Edits to an antibody Fv against a cupin barrel protein

The target was the Cupin 2 conserved barrel domain-containing protein from the Terrabacteria group.

Target sequence: MAAVERFVIGDAKVWFQRLDQQVHLADVLDKGSGAQMSVGFGRYGKGERNPWKVTYDEALIITKGEFTVDGPDGPVTAHAGEVIYLRANTEVLYQAGEDTELVYVTYPHWLDATEKSAEADRLTEFHPA

Starting Fv, with heavy and light chains each numbered sequentially: VH: QVQLQESGPELVKPGASVKISCKASGYTFTSYETSWVKQSNGKSLEWIGIINSGTGKTNYNQKFKGKATLTVDQASSTAYMQLNSLTSEDSAVYYCVRGNGAKMAYDYWGQGTTLTVSS VL: DIVLTQSPSSIYASLGERVTLTCKASQDISEYINWFQQKPGKSPKTLIYRLDKLKDGVPSRFSGGGSGQDYSLTISSLEFEDIGIYYCLQILEYPYTFGGGTRLEIK

Computed backbone of the complex, before any changes:
């Protein structure tokens, strides 16, 4: 395992789709890489919405489009080059104002953290695409 | 009490088609995937394909494209697999299995359907 | 296609013995592995999913591990009911593929 690695969206192999939506996520790093964080790529179609509760801290780096996270203090919108940070145990609504690509980084690993939480059954909203 | 109940054994002639059913109970069928697995000679396991029971979208093992067709009937919570142009090589036990989304588990298996193709 | 190799095809062990079954993948499968037990004439039964997670109702003597291309299933203390064939499955990428199985027998 290299100490320093580079990833592009084309490196992602396992894509999950939320329900029948244009919402797709793919990890490039998770528990199995020895990393402390999950790192992945997200794609949202324009107008897509994803209600969620994070059980981990999350940074969203917007690489293309317009993305809004609507939490307890109201909506926060970011465009390409901007970052949104979510603190653990926050209920949010993810919303894409335009076709959006983003990078997500979570601590701890989002799959394991979600599965160990009261939100575990929400993992069935995401299916291999 | 998640349960997948497959249709009964089939004895068919070469060249025929068969449709195997997999009736789900004890869970919200449209929230999961259903996959199909072939077991030959009581040992070799081969993945045939997967269907999202909520959207009807499929992905097939290339080896089974044209051989197998996967469908669902959401109203009856039933997945189907049709096998076409049967030969003796299609004689096997066929399982349906529930896929559990991003948990990445095949967690419940049907009891199996024995297909015998005999002239 | 990712090839999973389970070798040897049979393991003979004594009751109470620690048993380790192996599954080698032809490429890194990033811990996306399931393990199944199958008894003669029965459908497979899932033991372990996503590397090391025990399915509900599976005895704690079963554990999963490994990384990269090399994975294992361990039974900490073999019991008579553990006789059967054990399969690994990768679900990293389509087509999903199974190992050839390892038969576990009691001496």
């Amino acid at each position: 395992m290299a100490a320093v690695e580079r990833f592009v969206i084309g490196d992602a192999k396992v894509w999950f789709q939320r329900l029948d939506q244009q919402v797709h996520l793919a990890d490039v790093l998770d528990k199995g890489s020895g990393a402390q964080m999950s790192v992945g790529f997200g794609r949202y179609g324009k107008g897509e919405r994803n209600p969620w509760k994070v059980t981990y801290d999350e940074a969203l780096i917007i690489t293309k489009g317009e993305f809004t996270v609507d939490g307890p203090d109201g909506p926060v919108t970011a465009h390409a080059g901007e970052v949104i940070y979510l603190r653990a145990n926050t209920e949010v609504l993810y919303q894409a104002g335009e076709d959006t690509e983003l990078v997500y980084v979570t601590y701890p690993h989002w799959l394991d953290a979600t599965e160990k939480s009261a939100e575990a059954d929400r993992l069935t909203e995401f299916h291999p695409a | 009490q998640v349960q997948l109940q497959e249709s009964g054994p089939e004895l068919v002639k070469p060249g025929a088609s068969v449709k195997i059913s997999c009736k789900a109970s004890g869970y919200t069928f449209t929230s999961y995937e259903t996959s199909w697995v072939k077991q030959s000679n009581g040992k070799s396991l081969e993945w045939i394909g997967i269907i999202n029971s909520g959207t009807g979208k499929t992905n097939y093992n290339q080896k089974f494209k044209g051989k197998a067709t996967l469908t669902v009937d959401q109203a009856s919570s039933t997945a189907y697999m049709q096998l076409n142009s049967l030969t003796s090589e299609d004689s096997a036990v066929y399982y349906c299995v529930r896929g559990n989304g991003a948990k990445m588990a095949y967690d419940y298996w049907g009891q199996g359907t024995t297909l015998t193709v005999s002239s | 296609d990712i090839v999973l190799t389970q070798s040897p095809s049979s393991i003979y062990a004594s009751l109470g013995e620690r048993v380790t079954l192996t599954c080698k993948a032809s490429q890194d499968i990033s811990e996306y592995i399931n393990w199944f037990q199958q008894k003669p004439g029965k459908s497979p039964k899932t033991l372990i999913y996503r590397l090391d997670k025990l399915k509900d109702g599976v005895p704690s003597r079963f554990s999963g591990g490994g990384s990269g291309q090399d994975y294992s299933l361990t039974i900490s203390s073999l019991e008579f009911e553990d006789i059967g064939i054990y399969y690994c499955l990768q679900i990293l990428e389509y087509p999903y593929t199974f190992g050839g199985g390892t038969r576990l027998e009691i001496k």

All structures and outcomes here came from computed predictions, not from measurements.

Round 1. With heavy E33D, predicted binding weakened. In CDR-H1, the glutamate had hydrogen-bonded to target H127 and rested against both H127 and P128. The shorter aspartate kept the H127 contacts but no longer reached P128, suggesting that length mattered even with the charge unchanged. The glutamate stayed.

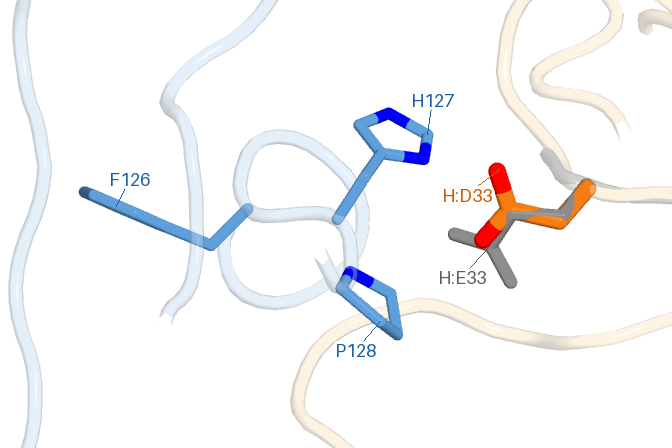
Heavy E33D beside target F126, H127 and P128, with the old side chain in gray, the new one in orange and target residues in blue. Only one of the repeated predictions is pictured each time, with dashes for its possible hydrogen bonds; the description keeps to bonds found in a majority of the models.

Round 2. The light Y32R mutant looked like a large improvement in predicted binding. The CDR-L1 tyrosine had only grazed target V14, D27 and L111, whereas arginine formed a salt bridge with target D30, a likely source of the gain. Nearby, light E31 replaced light D52 as the salt-bridge partner of target K31, and light S30 and Y94 settled against target G32 and V14, respectively. The edit was carried forward.

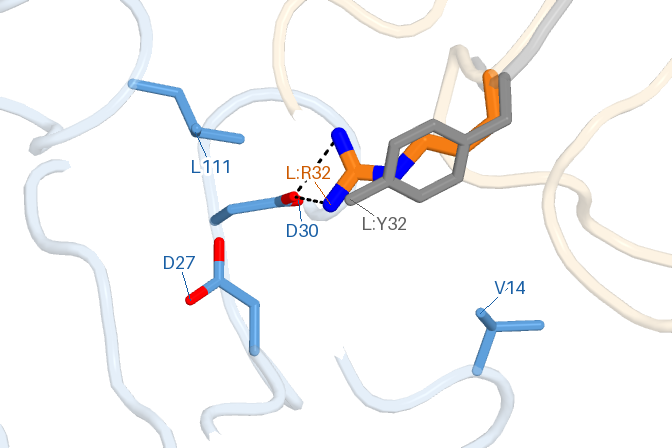
Light Y32R with target V14, D27, D30 and L111.

Round 3. Light R50N was predicted to be strongly unfavorable against the target. The CDR-L2 arginine had formed salt bridges with D112 and E115 on a target helix. Asparagine, short and neutral, made neither and merely brushed target K31, while light Y49 and Y94 also lost packing. Giving up both bridges probably explained much of the drop, and the edit was discarded.

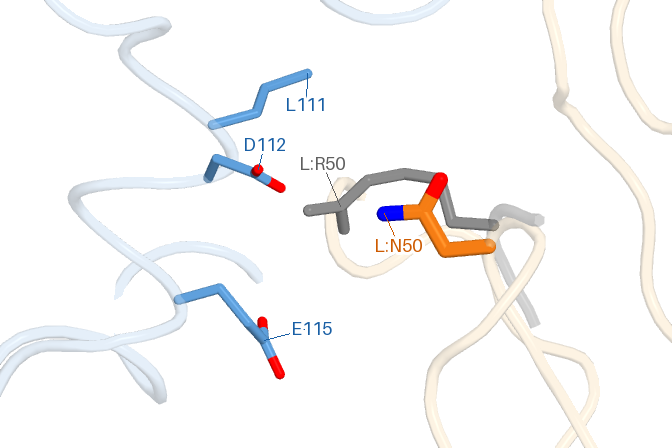
Light R50N with target L111, D112 and E115.

Round 4. With light E31R, predicted binding weakened sharply. The CDR-L1 glutamate had paired with target K31 and lain against target G32. Arginine touched both, but put a positive charge beside the lysine. The pose shifted, costing heavy A102 its backbone hydrogen bond to target L123 and heavy K103 its salt bridge to target D121. Local repulsion may thus have disturbed another loop. The edit was dropped.

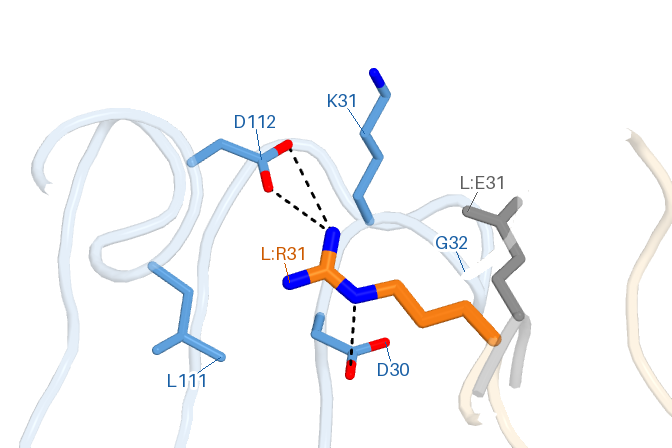
Light E31R with target D30, K31, G32, L111 and D112.

Round 5. The heavy Y32K mutant looked like a wash in the predictions. The CDR-H1 tyrosine had packed against target T124, while lysine only skimmed T124 and H127. That aromatic contact apparently contributed little, and the best design so far was unchanged.

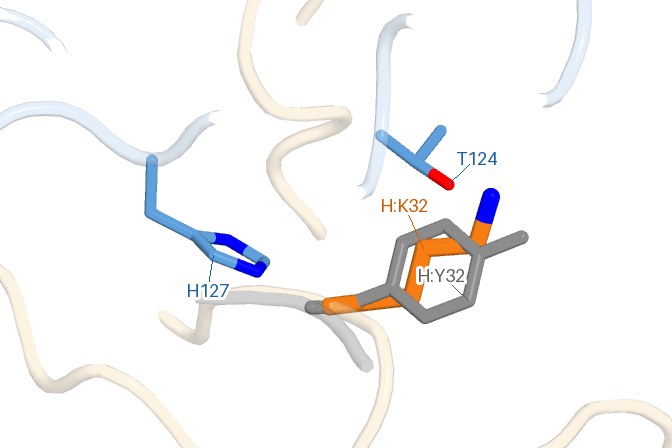
Heavy Y32K with target T124 and H127.

Round 6. For heavy K103T, the computed effect was strongly unfavorable. The CDR-H3 lysine had bridged to target D121 and lain along target L123; threonine scarcely reached the target. Light-chain contacts also rearranged, with target K31 switching from light E31 back to light D52. Lysine probably suited the site by offering both a long nonpolar stem and a charged tip, and it was retained.

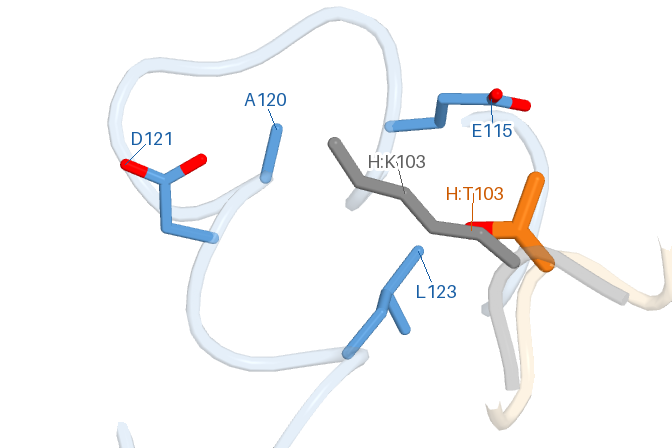
Heavy K103T with target E115, A120, D121 and L123.

Round 7. With heavy G101A, predicted binding fell steeply. This CDR-H3 glycine had sat in glancing contact with target F16, L123, T124, F126, H127 and P128. The variant could not be placed reliably on the target, so there were no new contacts to interpret. A methyl group may have crowded the site, or the loop may have needed glycine's backbone freedom. Glycine stayed.

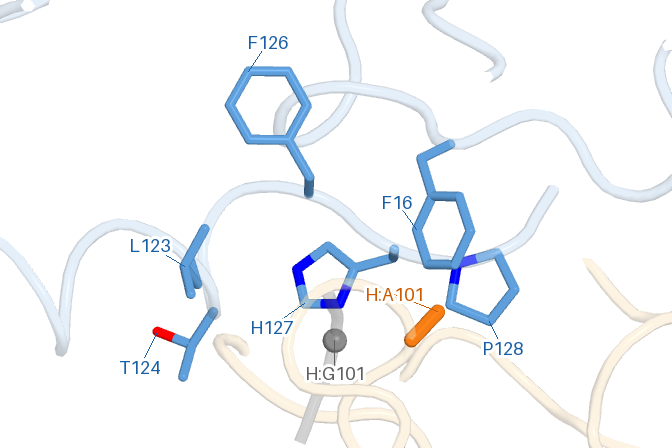
Heavy G101A, laid onto the earlier design's pose, with target F16, L123, T124, F126, H127 and P128.

Round 8. The light E31N mutant looked about even with the best design so far in predicted binding. Asparagine kept the contact with target G32 but gave up the salt bridge to K31, while light R50 gained packing against target L111. The bridge seemed dispensable, which pointed to arginine's charge or bulk as the trouble in round 4. The edit was not kept.

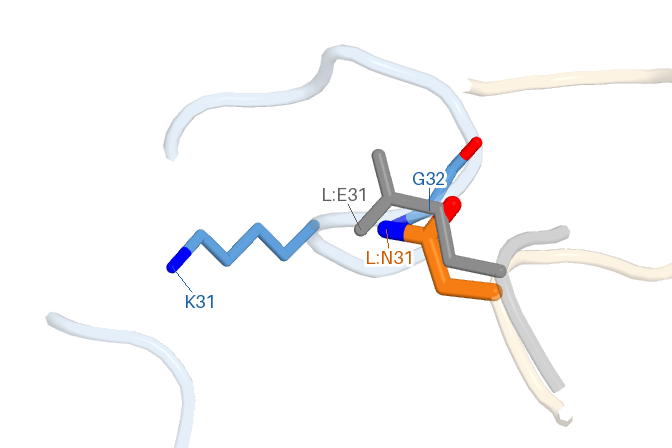
Light E31N with target K31 and G32.

Round 9. Heavy A102P was modelled as strongly unfavorable. The CDR-H3 alanine had nestled against target F16 and L123 and made backbone-to-backbone hydrogen bonds with L123 and F126. Proline kept only the L123 packing, and neighboring heavy K103 lost its hold on target D121 and L123. Proline lacks an amide hydrogen and restricts the backbone, which plausibly broke this pairing. Alanine was retained.

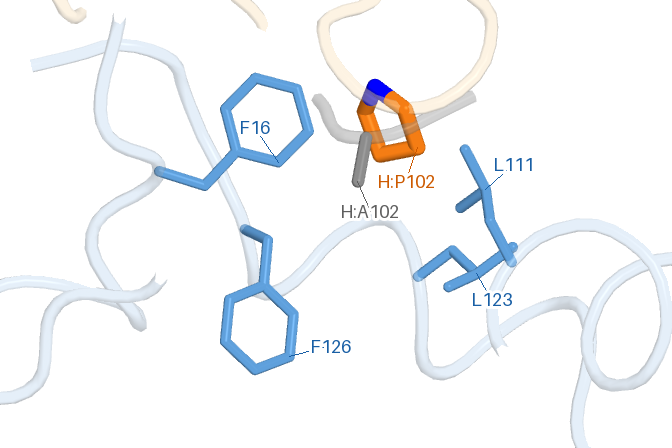
Heavy A102P with target F16, L111, L123 and F126.

Round 10. With heavy T55M, predicted binding weakened greatly. Both threonine and methionine at this CDR-H2 position packed against target D20, and the only loss was the contact between heavy A102 and target F16. The larger side chain may have nudged the fit, but the contacts did not clearly explain so large a drop. The edit was discarded.

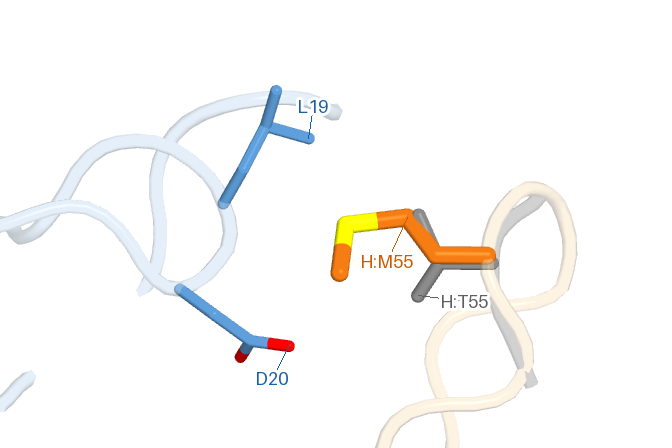
Heavy T55M, with the old binder laid onto the new pose, beside target L19 and D20.

Round 11. The heavy S31N mutant looked neutral in the predictions. The CDR-H1 serine had hardly met target T124 and H127, and asparagine added a backbone hydrogen bond to H127. Such a bond may do little more than replace one with water. The best design so far kept its serine.

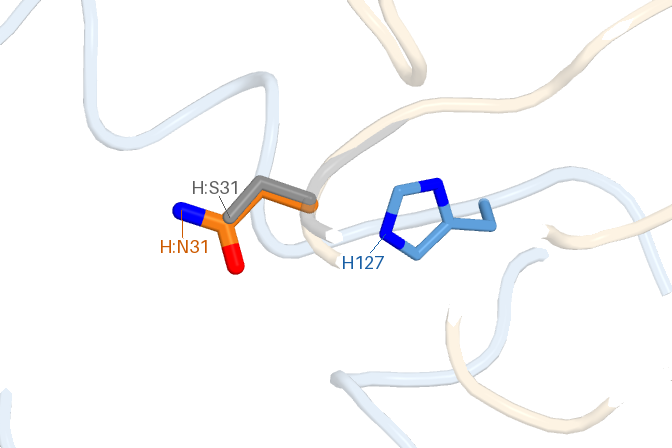
Heavy S31N with target H127.

Round 12. For light R50L, the predicted effect was unfavorable. Leucine made no lasting target contact, forfeiting the salt bridges to target D112 and E115. Light Y49 again lost its packing against E115, although heavy K103 picked up target T124. The setback was milder than with asparagine, but both results suggested a need for a long, positive side chain. Arginine stayed.

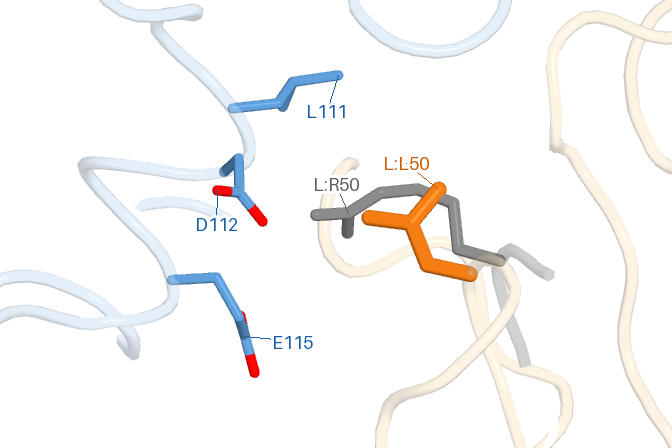
Light R50L with target L111, D112 and E115.

Round 13. With light R32D, predicted binding weakened sharply. Arginine's salt bridge to target D30 disappeared, aspartate found no steady partner, and light E31 lost its bridge to target K31. An acid was probably repelled by target D27 and D30, so the result fitted the gain in round 2. Arginine was retained.

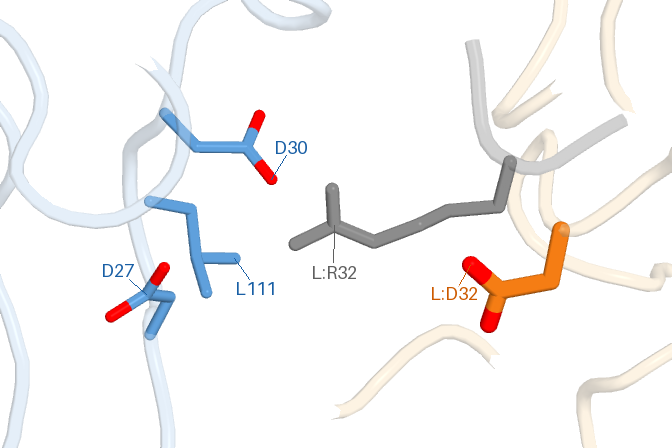
Light R32D with target D27, D30 and L111.

Round 14. The heavy N59T mutant looked like a wash for predicted binding. The CDR-H2 asparagine had hydrogen-bonded to the backbone of target A129, which threonine only brushed. A bond to this last residue of the chain, perhaps a mobile one, seemed to be worth little. The edit was not carried forward.

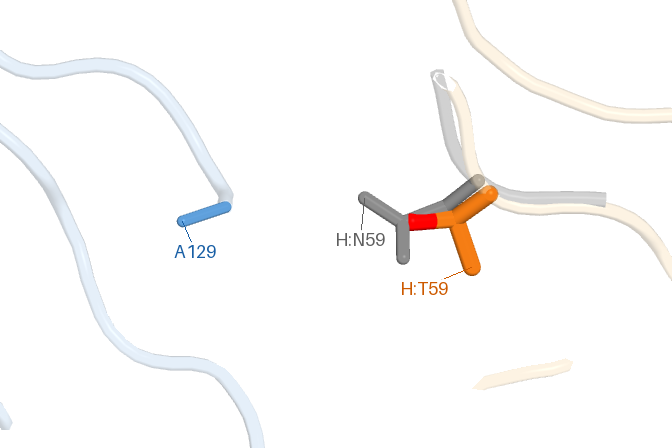
Heavy N59T with target A129.

Round 15. Light E31Y was predicted to be favorable against the target. In place of glutamate's salt bridge to target K31, tyrosine hydrogen-bonded to target D27 and packed against D30, K31 and L111. Heavy K103 and M104 gained packing against target E115 and L111, respectively, and light R50 added a backbone hydrogen bond to target K31. Light R32 lost its bridge to target D30, but the broader fit apparently outweighed that. The edit joined light Y32R in the best design so far.

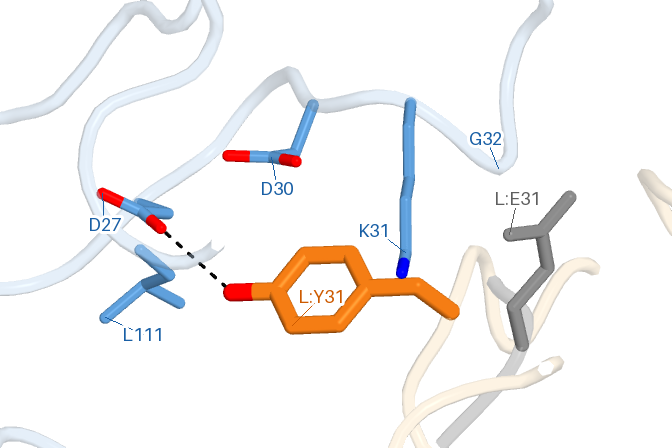
Light E31Y with target D27, D30, K31, G32 and L111.

Round 16. With light Y49N, predicted binding dropped steeply. This framework tyrosine had both hydrogen-bonded to and leaned on target E115, whereas asparagine held no stable contact. Heavy K103 also lost its packing against E115, and heavy M104 and light Y31 lost theirs against target L111. The ring probably supported its neighbors as well as its own contact. The edit was dropped.

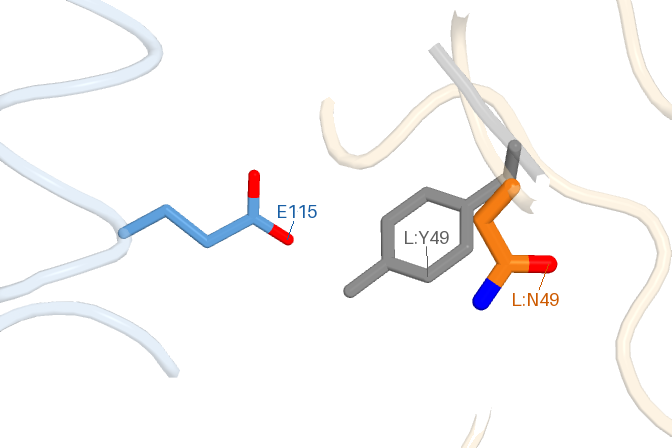
Light Y49N with target E115.

The best design overall was light E31Y/Y32R, predicted to bind far better than the start and with a confidently modelled interface.

Final sequence: VH: QVQLQESGPELVKPGASVKISCKASGYTFTSYETSWVKQSNGKSLEWIGIINSGTGKTNYNQKFKGKATLTVDQASSTAYMQLNSLTSEDSAVYYCVRGNGAKMAYDYWGQGTTLTVSS VL: DIVLTQSPSSIYASLGERVTLTCKASQDISYRINWFQQKPGKSPKTLIYRLDKLKDGVPSRFSGGGSGQDYSLTISSLEFEDIGIYYCLQILEYPYTFGGGTRLEIK

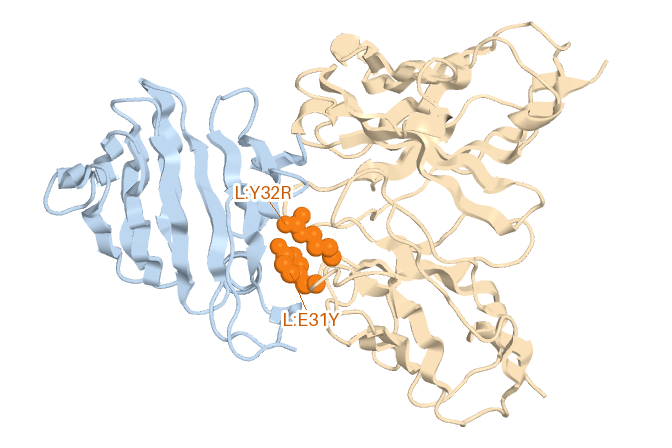
The final complex, with the target in pale blue, the binder in pale orange and the light E31Y/Y32R side chains as orange spheres.

On the light chain, the predictions favored long positive side chains and tyrosines facing the target's acidic patches. Light R50 paired with target D112 and E115, supported by light Y49 on E115. Near target D27 and D30, arginine did best at light 32, although its salt bridge was absent from the final model. Tyrosine did best at light 31, where it offered both a hydrogen bond and broad packing.

On the heavy chain, they favored a close-fitting CDR-H3: glycine at 101, a small residue at 102 able to pair its backbone with target L123 and F126, and lysine at 103 reaching target D121. Glutamate's length suited heavy 33 beside target H127 and P128. Heavy 31, 32 and 59 each tolerated the one substitution tried.

The predictions argued against arginine at light 31, an acid at light 32, and shorter neutral replacements for light Y49, light R50 or heavy K103. They also disfavored added bulk at heavy 55 or 101 and proline at heavy 102.